# Mutating a nanobody against a nucleotidyltransferase domain

The target is a nucleotidyltransferase domain-containing protein from an Actinomycetota bacterium.

Target sequence: MKVGEQVKLKKRLFEILSKTYKSNNIFIFGSHAYGKPDVDSDYDIAIIVKKSSLPQYKRSRIGYSKLRGIGLPVELLVFTEDEIKRLKNVKTSLVSTILEKGLRLDR

Starting nanobody, numbered sequentially along the chain: QVQLQESGGGLVQAGGSLRLSCAASGHTSSINAMGWFRQAPGKEREFVGAIHFRYGLTSYADSVKDRFTISRDNAKNTVYLEMNNLKPEDTAVYYCAASRRRRYFPGEESDFDYWGQGTQVTVSS

The predicted pose of the binder on its target:
Amino acid sequence: MKVGEQVKLKKRLFEILSKTYKSNNIFIFGSHAYGKPDVDSDYDIAIIVKKSSLPQYKRSRIGYSKLRGIGLPVELLVFTEDEIKRLKNVKTSLVSTILEKGLRLDR
Amino acid sequence: QVQLQESGGGLVQAGGSLRLSCAASGHTSSINAMGWFRQAPGKEREFVGAIHFRYGLTSYADSVKDRFTISRDNAKNTVYLEMNNLKPEDTAVYYCAASRRRRYFPGEESDFDYWGQGTQVTVSS
Repeated sequence: MKVGEQVKLKKRLFEILSKTYKSNNIFIFGSHAYGKPDVDSDYDIAIIVKKSSLPQYKRSRIGYSKLRGIGLPVELLVFTEDEIKRLKNVKTSLVSTILEKGLRLDR
Repeated sequence: QVQLQESGGGLVQAGGSLRLSCAASGHTSSINAMGWFRQAPGKEREFVGAIHFRYGLTSYADSVKDRFTISRDNAKNTVYLEMNNLKPEDTAVYYCAASRRRRYFPGEESDFDYWGQGTQVTVSS
């Protein structure tokens, strides 16, 4: 994928996901942020919301539905702010890695 | 190409504990998560919990949260379900399931590609 196509796609991802989850706290993590992605690598996206009444495994469903047809393999991970506060102090946790090495999608 | 074998089911009194095991064999390098579903008579199969292999992320249905724990034995390709403080409403056939998908918190039936035959858990009052 050419660089201009990546920028356009990231903007579209942000637009869709920020509206869906009412949050600007969206990160790319994994190989596309700090690894070596290949042509089949998913875009790993973390979204931080203020609160959620849903268990973790149900939070991504609406995001996947809204991303249908975008043409990229995307994996979504949705945390609440309380979960982030609790987990950010656990060294080597996925949350601490996202906050340290992740790339904000709005920037 | 992946076979899942549950074990450890049985009859237990309310308030008791039980540990289920699920051993995966075959092309197990492709598995990214394993979990448990259950089906009570006359009801739809429902998610119980799952573990994501790479990061050890676990998730649980609200009905079993804080009572059930999922763990993994990396050396044996085996996942366990520790069930504590069992209640009669936990009576069901428990199915092991495995996913090749990269979902971090899998929990929909469509997230899982391989299924075991199930093991009966009966909780008497």

Every structure and effect described here comes from computational prediction, not from measurement.

## Y55M/S59L/R102N/R103I

The Y55M/S59L/R102N/R103I variant's predicted binding falls far below that of the starting design, our initial template. No reliable pose emerges. In the template's CDR3, Arg102 and Arg103 form salt bridges with target Asp42 and Glu75, respectively. In CDR2, Tyr55 rests on target Leu94, while Ser59 grazes the surface. Removing positive charge opposite acidic residues is a plausible cause, though the mutations cannot be separated.

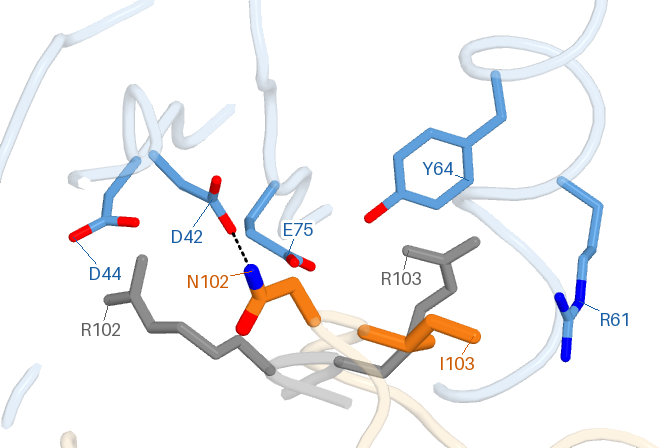
R102N and R103I near target Asp42, Asp44, Arg61, Tyr64 and Glu75, with old side chains gray, new ones orange and target residues blue. In every panel, a dashed line is a polar contact in that particular model; the description keeps to bonds found in a majority of the models.

## G107L/E108L

Owing to G107L/E108L, the modelled complex weakens. In CDR3, leucine cannot reproduce Glu108's salt bridge with target Arg61, and Leu107 finds no lasting contact where glycine brushed target Tyr57. Binder Arg103 also loses its bridge to target Glu75. New polar contacts elsewhere apparently fail to compensate.

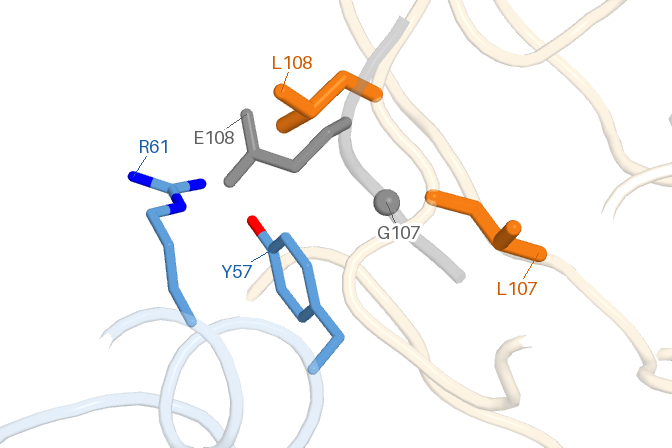
E108L and G107L beside target Tyr57 and Arg61.

## Y55H/R102Y

In the Y55H/R102Y variant, predicted recognition of the target is much poorer, with no dependable pose. Tyrosine cannot supply Arg102's charge to target Asp42, and histidine offers target Leu94 a smaller, more polar ring than Tyr55. Either could contribute.

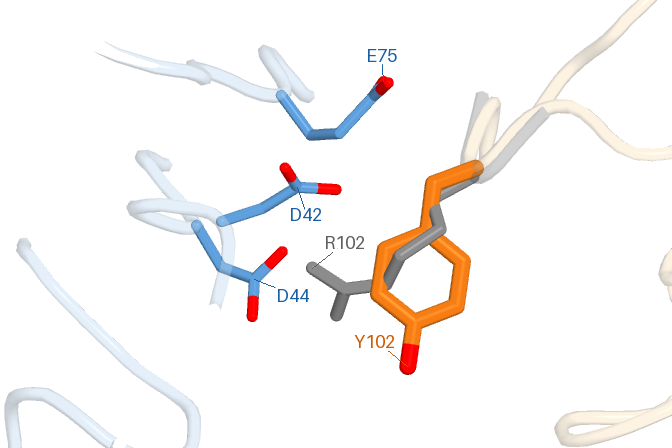
R102Y near target Asp42, Asp44 and Glu75.

## Y55L/F105G

The Y55L/F105G variant's computed binding roughly parallels the template's, so the template stays. Phe105 in CDR3 lies against target Gln56, Tyr57 and Leu77, whereas glycine only skims Tyr57. The pose shifts: binder Leu55 moves onto target Glu75 and Leu77, and binder Arg54 bridges to Asp44 and Glu75. This rearrangement may offset the missing ring.

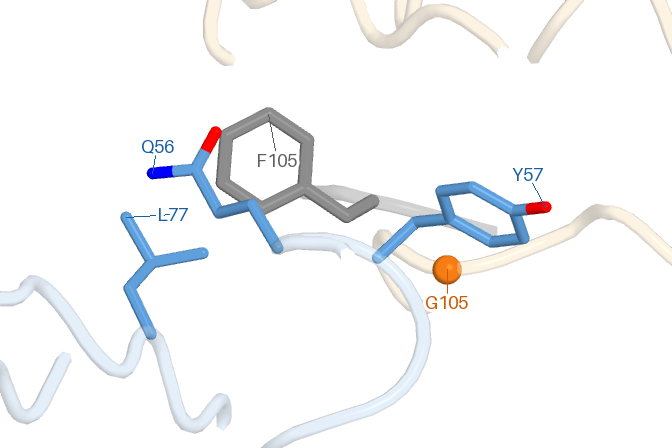
F105G beside target Gln56, Tyr57 and Leu77.

## R102T/G107R

With R102T/G107R, the predicted complex strengthens, and this variant becomes the template. Thr102 trades arginine's bridge to target Asp42 for a hydrogen bond to Glu75, so a positive charge here is evidently dispensable. Arg107 packs against and hydrogen-bonds to target Tyr57, which glycine hardly reached, despite the like charge of target Arg61 nearby.

Binder Arg54 and Tyr55 now engage target Asp44, while Phe47 and Tyr104 give up some packing. The benefit belongs to the pair, since neither mutation is tested alone.

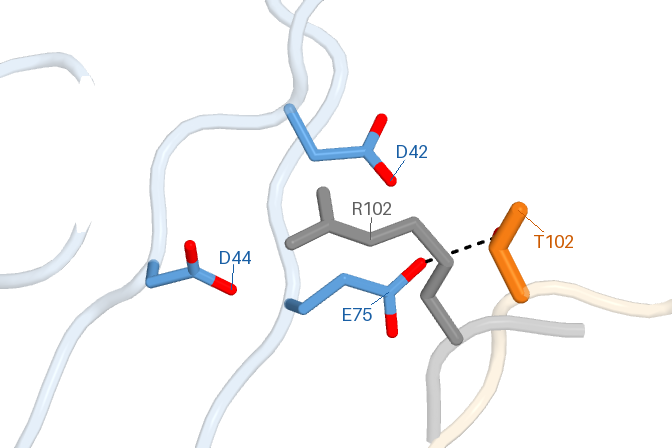
R102T near target Asp42, Asp44 and Glu75.

## Y55G/R107K

Recognition of the target is predicted to be far poorer for Y55G/R107K, which finds no convincing pose. Binder Tyr55 now covers target Phe29, Asp44 and Leu94, and glycine has no side chain to fill that space. Lysine keeps Arg107's charge but lacks the flat guanidinium group that probably suits target Tyr57.

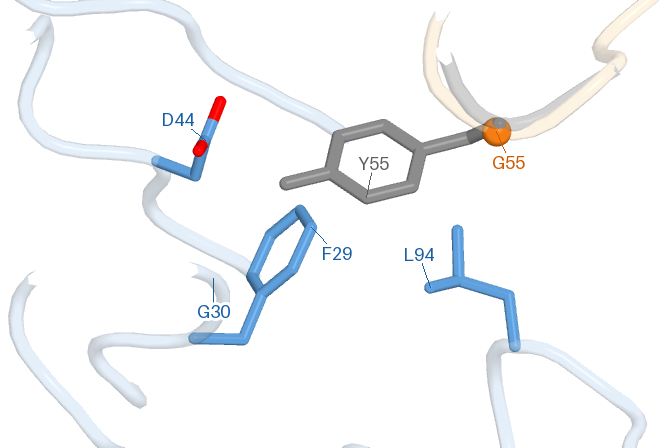
Y55G, overlaid on the template's pose, with target Phe29, Gly30, Asp44 and Leu94.

## Y55T/T102H

The Y55T/T102H variant underperforms the template in predicted binding. Thr55 still touches target Leu94 but no longer reaches Phe29 or Asp44. His102 sits loosely by target Asp42 and Glu75 without threonine's hydrogen bond. Its neighbour Arg103 also lets go of target Tyr64 and the Val74 backbone, suggesting that the disturbance spreads along CDR3.

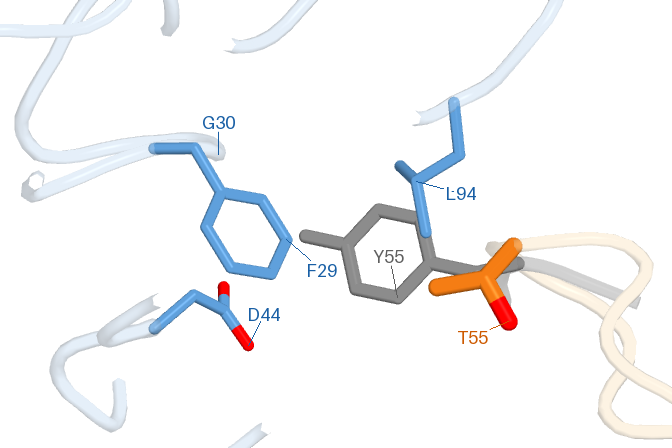
Y55T with target Phe29, Gly30, Asp44 and Leu94.

## R54K/F105V

Owing to R54K/F105V, the modelled complex weakens sharply and has no trustworthy pose. Lysine in CDR2 could in principle keep Arg54's salt bridge to target Asp44. The larger chemical change is valine, which is short, branched and probably unable to span target Gln56, Tyr57 and Leu77 as Phe105 does.

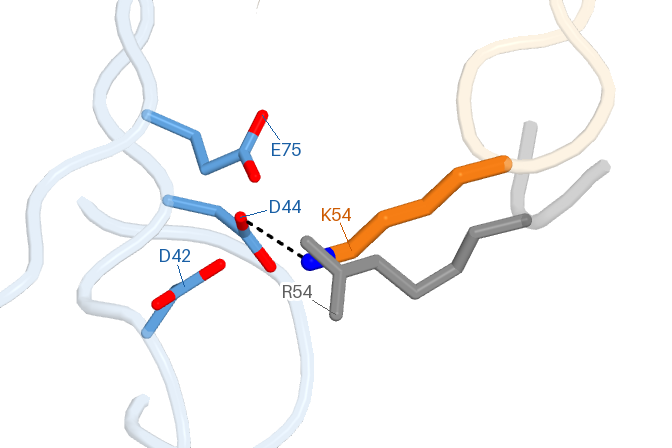
R54K near target Asp42, Asp44 and Glu75.

## F105W/R107W

In the F105W/R107W variant, computed recognition is much poorer. Trp105 keeps target Tyr57 and makes backbone hydrogen bonds with Ser60 and Tyr64, but loses Gln56 and Leu77. Trp107 only grazes Tyr57, and binder Tyr55 leaves target Asp44. The bulky rings seem to reseat the binder, gaining some contacts at the expense of more useful ones.

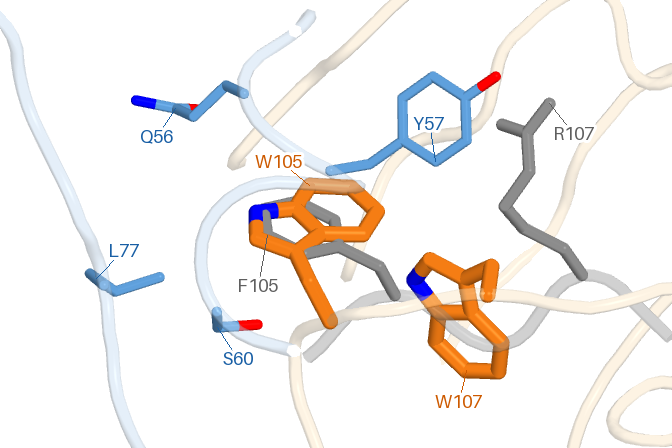
F105W and R107W with target Gln56, Tyr57, Ser60 and Leu77.

## Y104L/R107K

The Y104L/R107K variant's predicted binding trails the template's badly, and no pose is credible. Tyr104 in CDR3 lies along the target strand from Glu75 to Leu77 and hydrogen-bonds to Asp44. Leucine offers neither the ring nor the hydroxyl. Lysine again replaces the arginine on target Tyr57, so the loss cannot be assigned to position 104 alone.

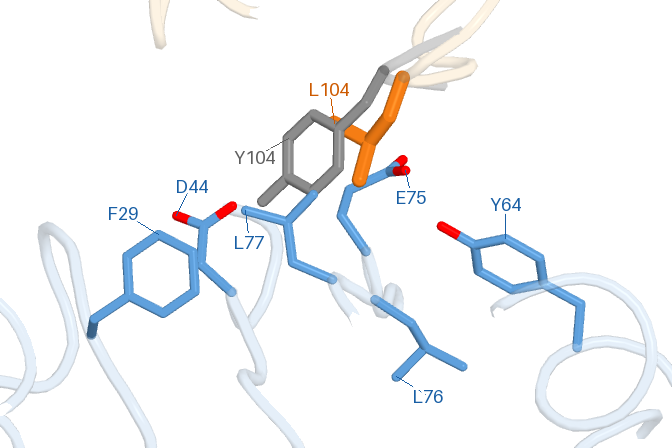
Y104L, overlaid on the template's pose, with target Phe29, Asp44, Tyr64, Glu75, Leu76 and Leu77.

## R54Y/Y55I/F105Y/R107L

With R54Y/Y55I/F105Y/R107L, the computed complex weakens greatly, leaving no reliable pose. The mutations remove side chains that make polar contacts with target Asp44 (Arg54 and Tyr55) and Tyr57 (Arg107). They also add a hydroxyl to the ring facing target Leu77. Too much changes to single out a cause.

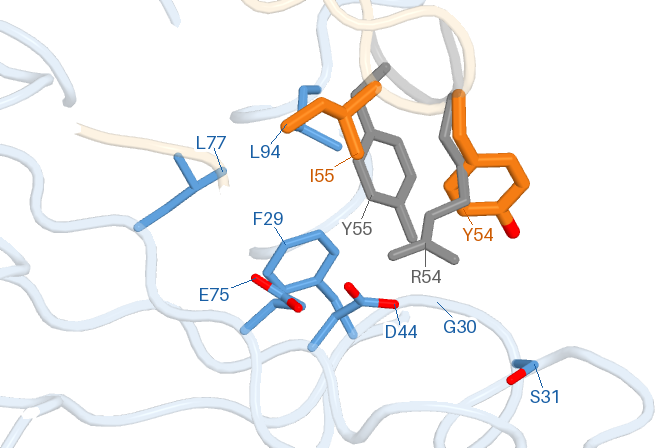
Y55I and R54Y, overlaid on the template's pose, with target Phe29, Gly30, Ser31, Asp44, Glu75, Leu77 and Leu94.

## Y55F/L57F

Predicted recognition is far poorer in the Y55F/L57F variant. Phe55 keeps target Phe29 and Leu94 but loses contact with Asp44. Phe57, also in CDR2, retains leucine's contact with target Leu77 and adds Leu94. Binder Arg107 loses its hydrogen bond to target Tyr57. These modest changes do not readily explain so large a drop.

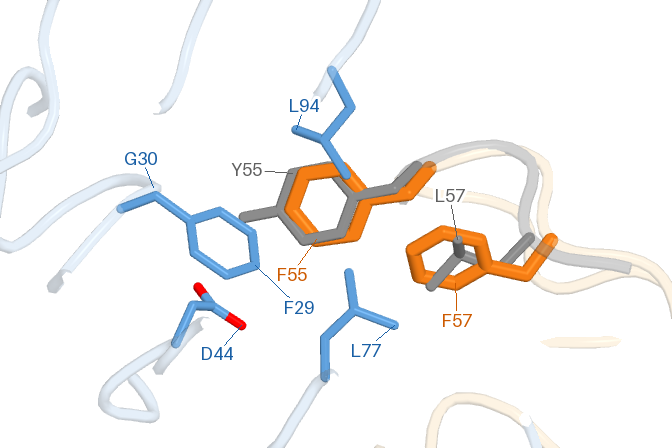
Y55F and L57F with target Phe29, Gly30, Asp44, Leu77 and Leu94.

## R54K/Y55F

The R54K/Y55F variant outperforms the template in predicted binding and replaces it. Lys54 preserves the salt bridge to target Asp44. Phe55 gives up tyrosine's hydrogen bond but packs against target Phe29, Gly30, Asp44 and Leu94, suggesting that the ring matters more than the hydroxyl.

Both mutations appeared earlier in much weaker variants. That points to their partners there, F105V and L57F, as the likely liabilities, although mutations need not act independently.

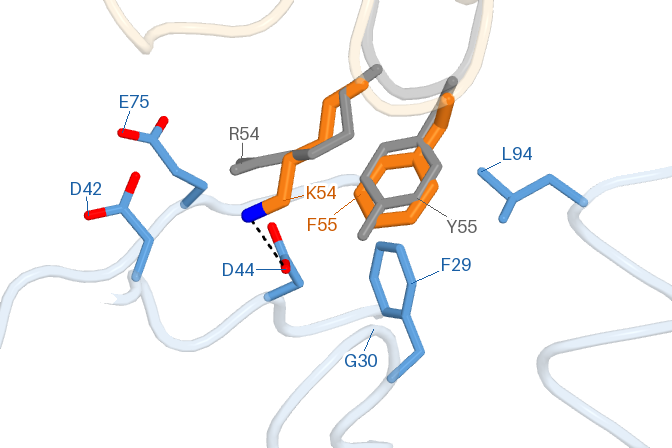
Y55F and R54K with target Phe29, Gly30, Asp42, Asp44, Glu75 and Leu94.

## F55R/L57R/R103K/R107S

Owing to F55R/L57R/R103K/R107S, the predicted complex weakens drastically, with no settled pose. Arginines replace hydrophobic side chains facing target Phe29, Leu94 and Leu77, where charge is probably costly to bury. Lysine may not match Arg103's combined hold on target Tyr64, Val74 and Glu75, and serine offers Tyr57 little packing surface.

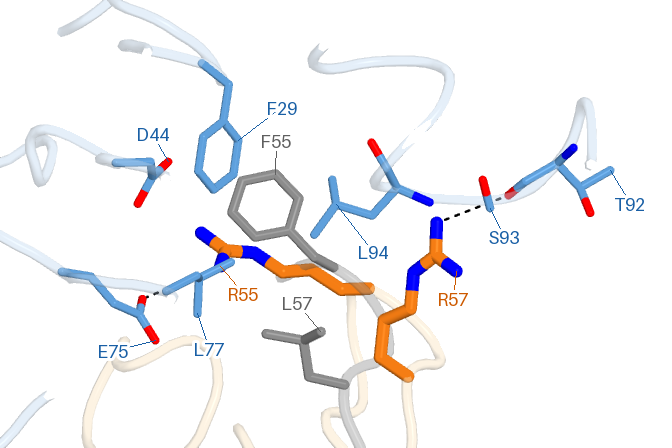
F55R and L57R with target Phe29, Asp44, Glu75, Leu77, Thr92, Ser93 and Leu94.

## H52Q/F53L/P106V/D111E

In the H52Q/F53L/P106V/D111E variant, modelled recognition is better, making it the new template. None of these positions, 52 and 53 in CDR2 or 106 and 111 in CDR3, steadily touches the target before or after. Binder Ser59 gains packing on target Tyr57 and Tyr104 regains Phe29, while Phe55 loses Gly30. An indirect effect on loop shape is plausible, but the contacts do not establish it.

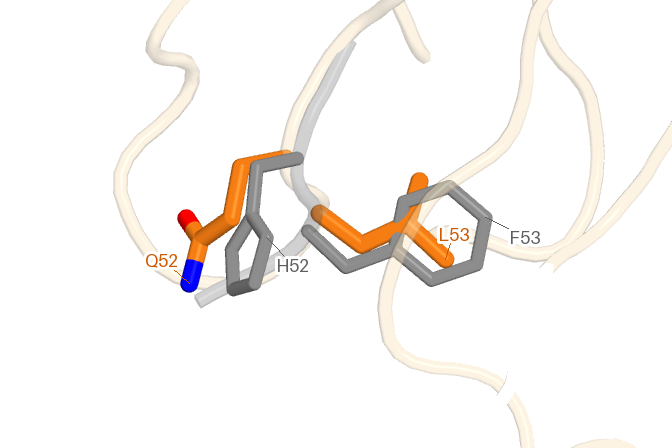
H52Q and F53L, with no target residue close enough to be drawn.

## N32L/T102H/F105Y/R107L

The N32L/T102H/F105Y/R107L variant's computed binding falls far short of the template's, and its pose is uncertain. Asn32 in CDR1 has no regular target contact. The other mutations replace Thr102, which hydrogen-bonds to target Glu75, and the Phe105 and Arg107 that meet target Tyr57. Each of those substitutions has accompanied a loss before, but never alone.

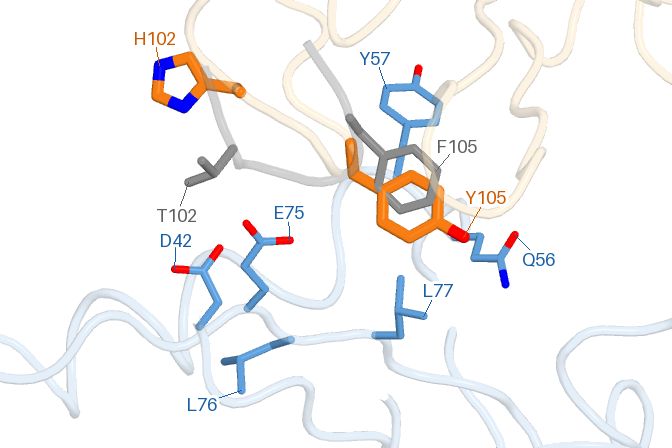
F105Y and T102H with target Asp42, Gln56, Tyr57, Glu75, Leu76 and Leu77.

## S59V/F105I

With S59V/F105I, the modelled complex weakens severely and yields no firm pose. Both binder positions contact target Tyr57. Valine adds bulk where serine already fits, and isoleucine replaces a flat ring with a branched chain. As with F105V, the result suggests that hydrophobicity alone is insufficient at position 105.

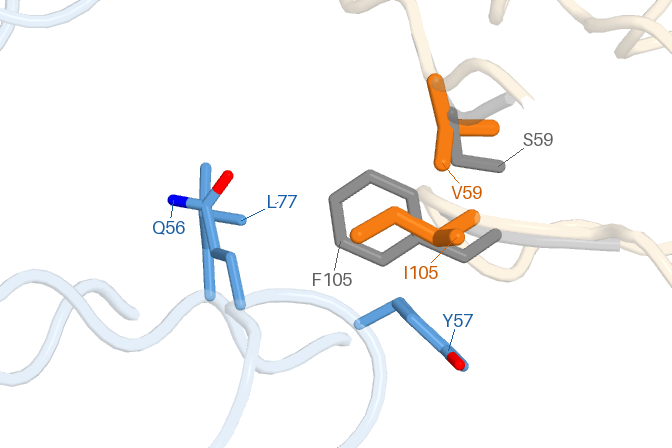
F105I and S59V beside target Gln56, Tyr57 and Leu77.

## R103L/F105S

In the R103L/F105S variant, predicted recognition is far poorer, again without a dependable pose. Leucine cannot make Arg103's salt bridge to target Glu75 or its hydrogen bond to the Val74 backbone. Serine is too small to replace Phe105's packing on target Gln56, Tyr57 and Leu77.

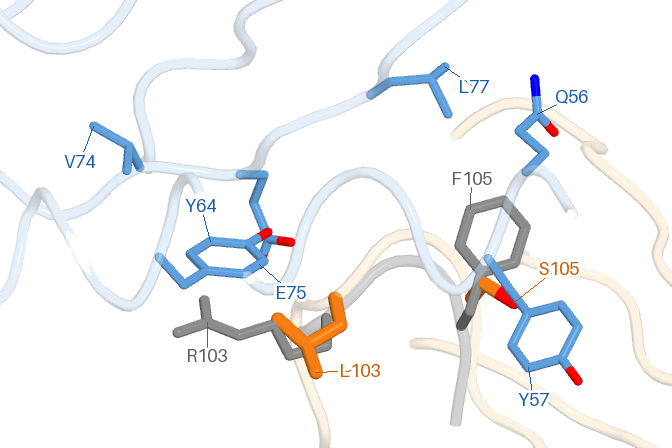
R103L and F105S with target Gln56, Tyr57, Tyr64, Val74, Glu75 and Leu77.

## The resulting design

The best design carries R102T/G107R, R54K/Y55F and H52Q/F53L/P106V/D111E. It is predicted to bind far better than the starting nanobody, with a confidently modelled interface.

Final sequence: QVQLQESGGGLVQAGGSLRLSCAASGHTSSINAMGWFRQAPGKEREFVGAIQLKFGLTSYADSVKDRFTISRDNAKNTVYLEMNNLKPEDTAVYYCAASRRTRYFVREESEFDYWGQGTQVTVSS

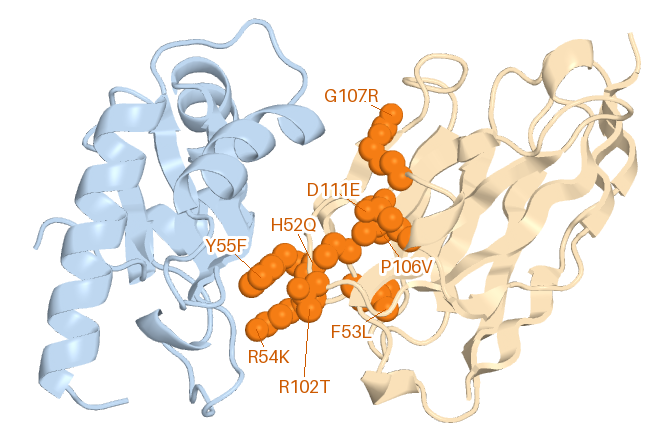
The final complex, with the target pale blue, the binder pale orange and side chains that differ from the start as orange spheres.

## What this target wants from a binder

The predictions favor an interface carried by CDR3 and CDR2, though every lesson comes from combined mutations. In CDR3, they favor threonine at 102 to hydrogen-bond with target Glu75, and arginine at 103 to engage Glu75, Tyr64 and the Val74 backbone. Tyrosine at 104 covers target Phe29 and the strand from Glu75 to Leu77 while bonding to Asp44. Phenylalanine at 105 spans target Gln56, Tyr57 and Leu77, and arginine at 107 packs against and bonds to Tyr57.

In CDR2, they favor an aromatic ring at 55 over target Phe29, Asp44 and Leu94, with phenylalanine in the best design. Leucine at 57 suits target Leu77 and Leu94, and a small serine at 59 suits Tyr57. Either lysine or arginine at 54 can pair with target Asp44, although that bridge is not among the final model's main contacts.

The predictions disfavor charge on the hydrophobic patch at binder positions 55 and 57, a larger ring at 57, and removing the polar groups of 103, 104 or 107. Replacing Phe105 is also risky: the only variant that holds level without it adopts a shifted pose. Loop positions that do not touch the target remain worth varying, since they too can improve predicted binding.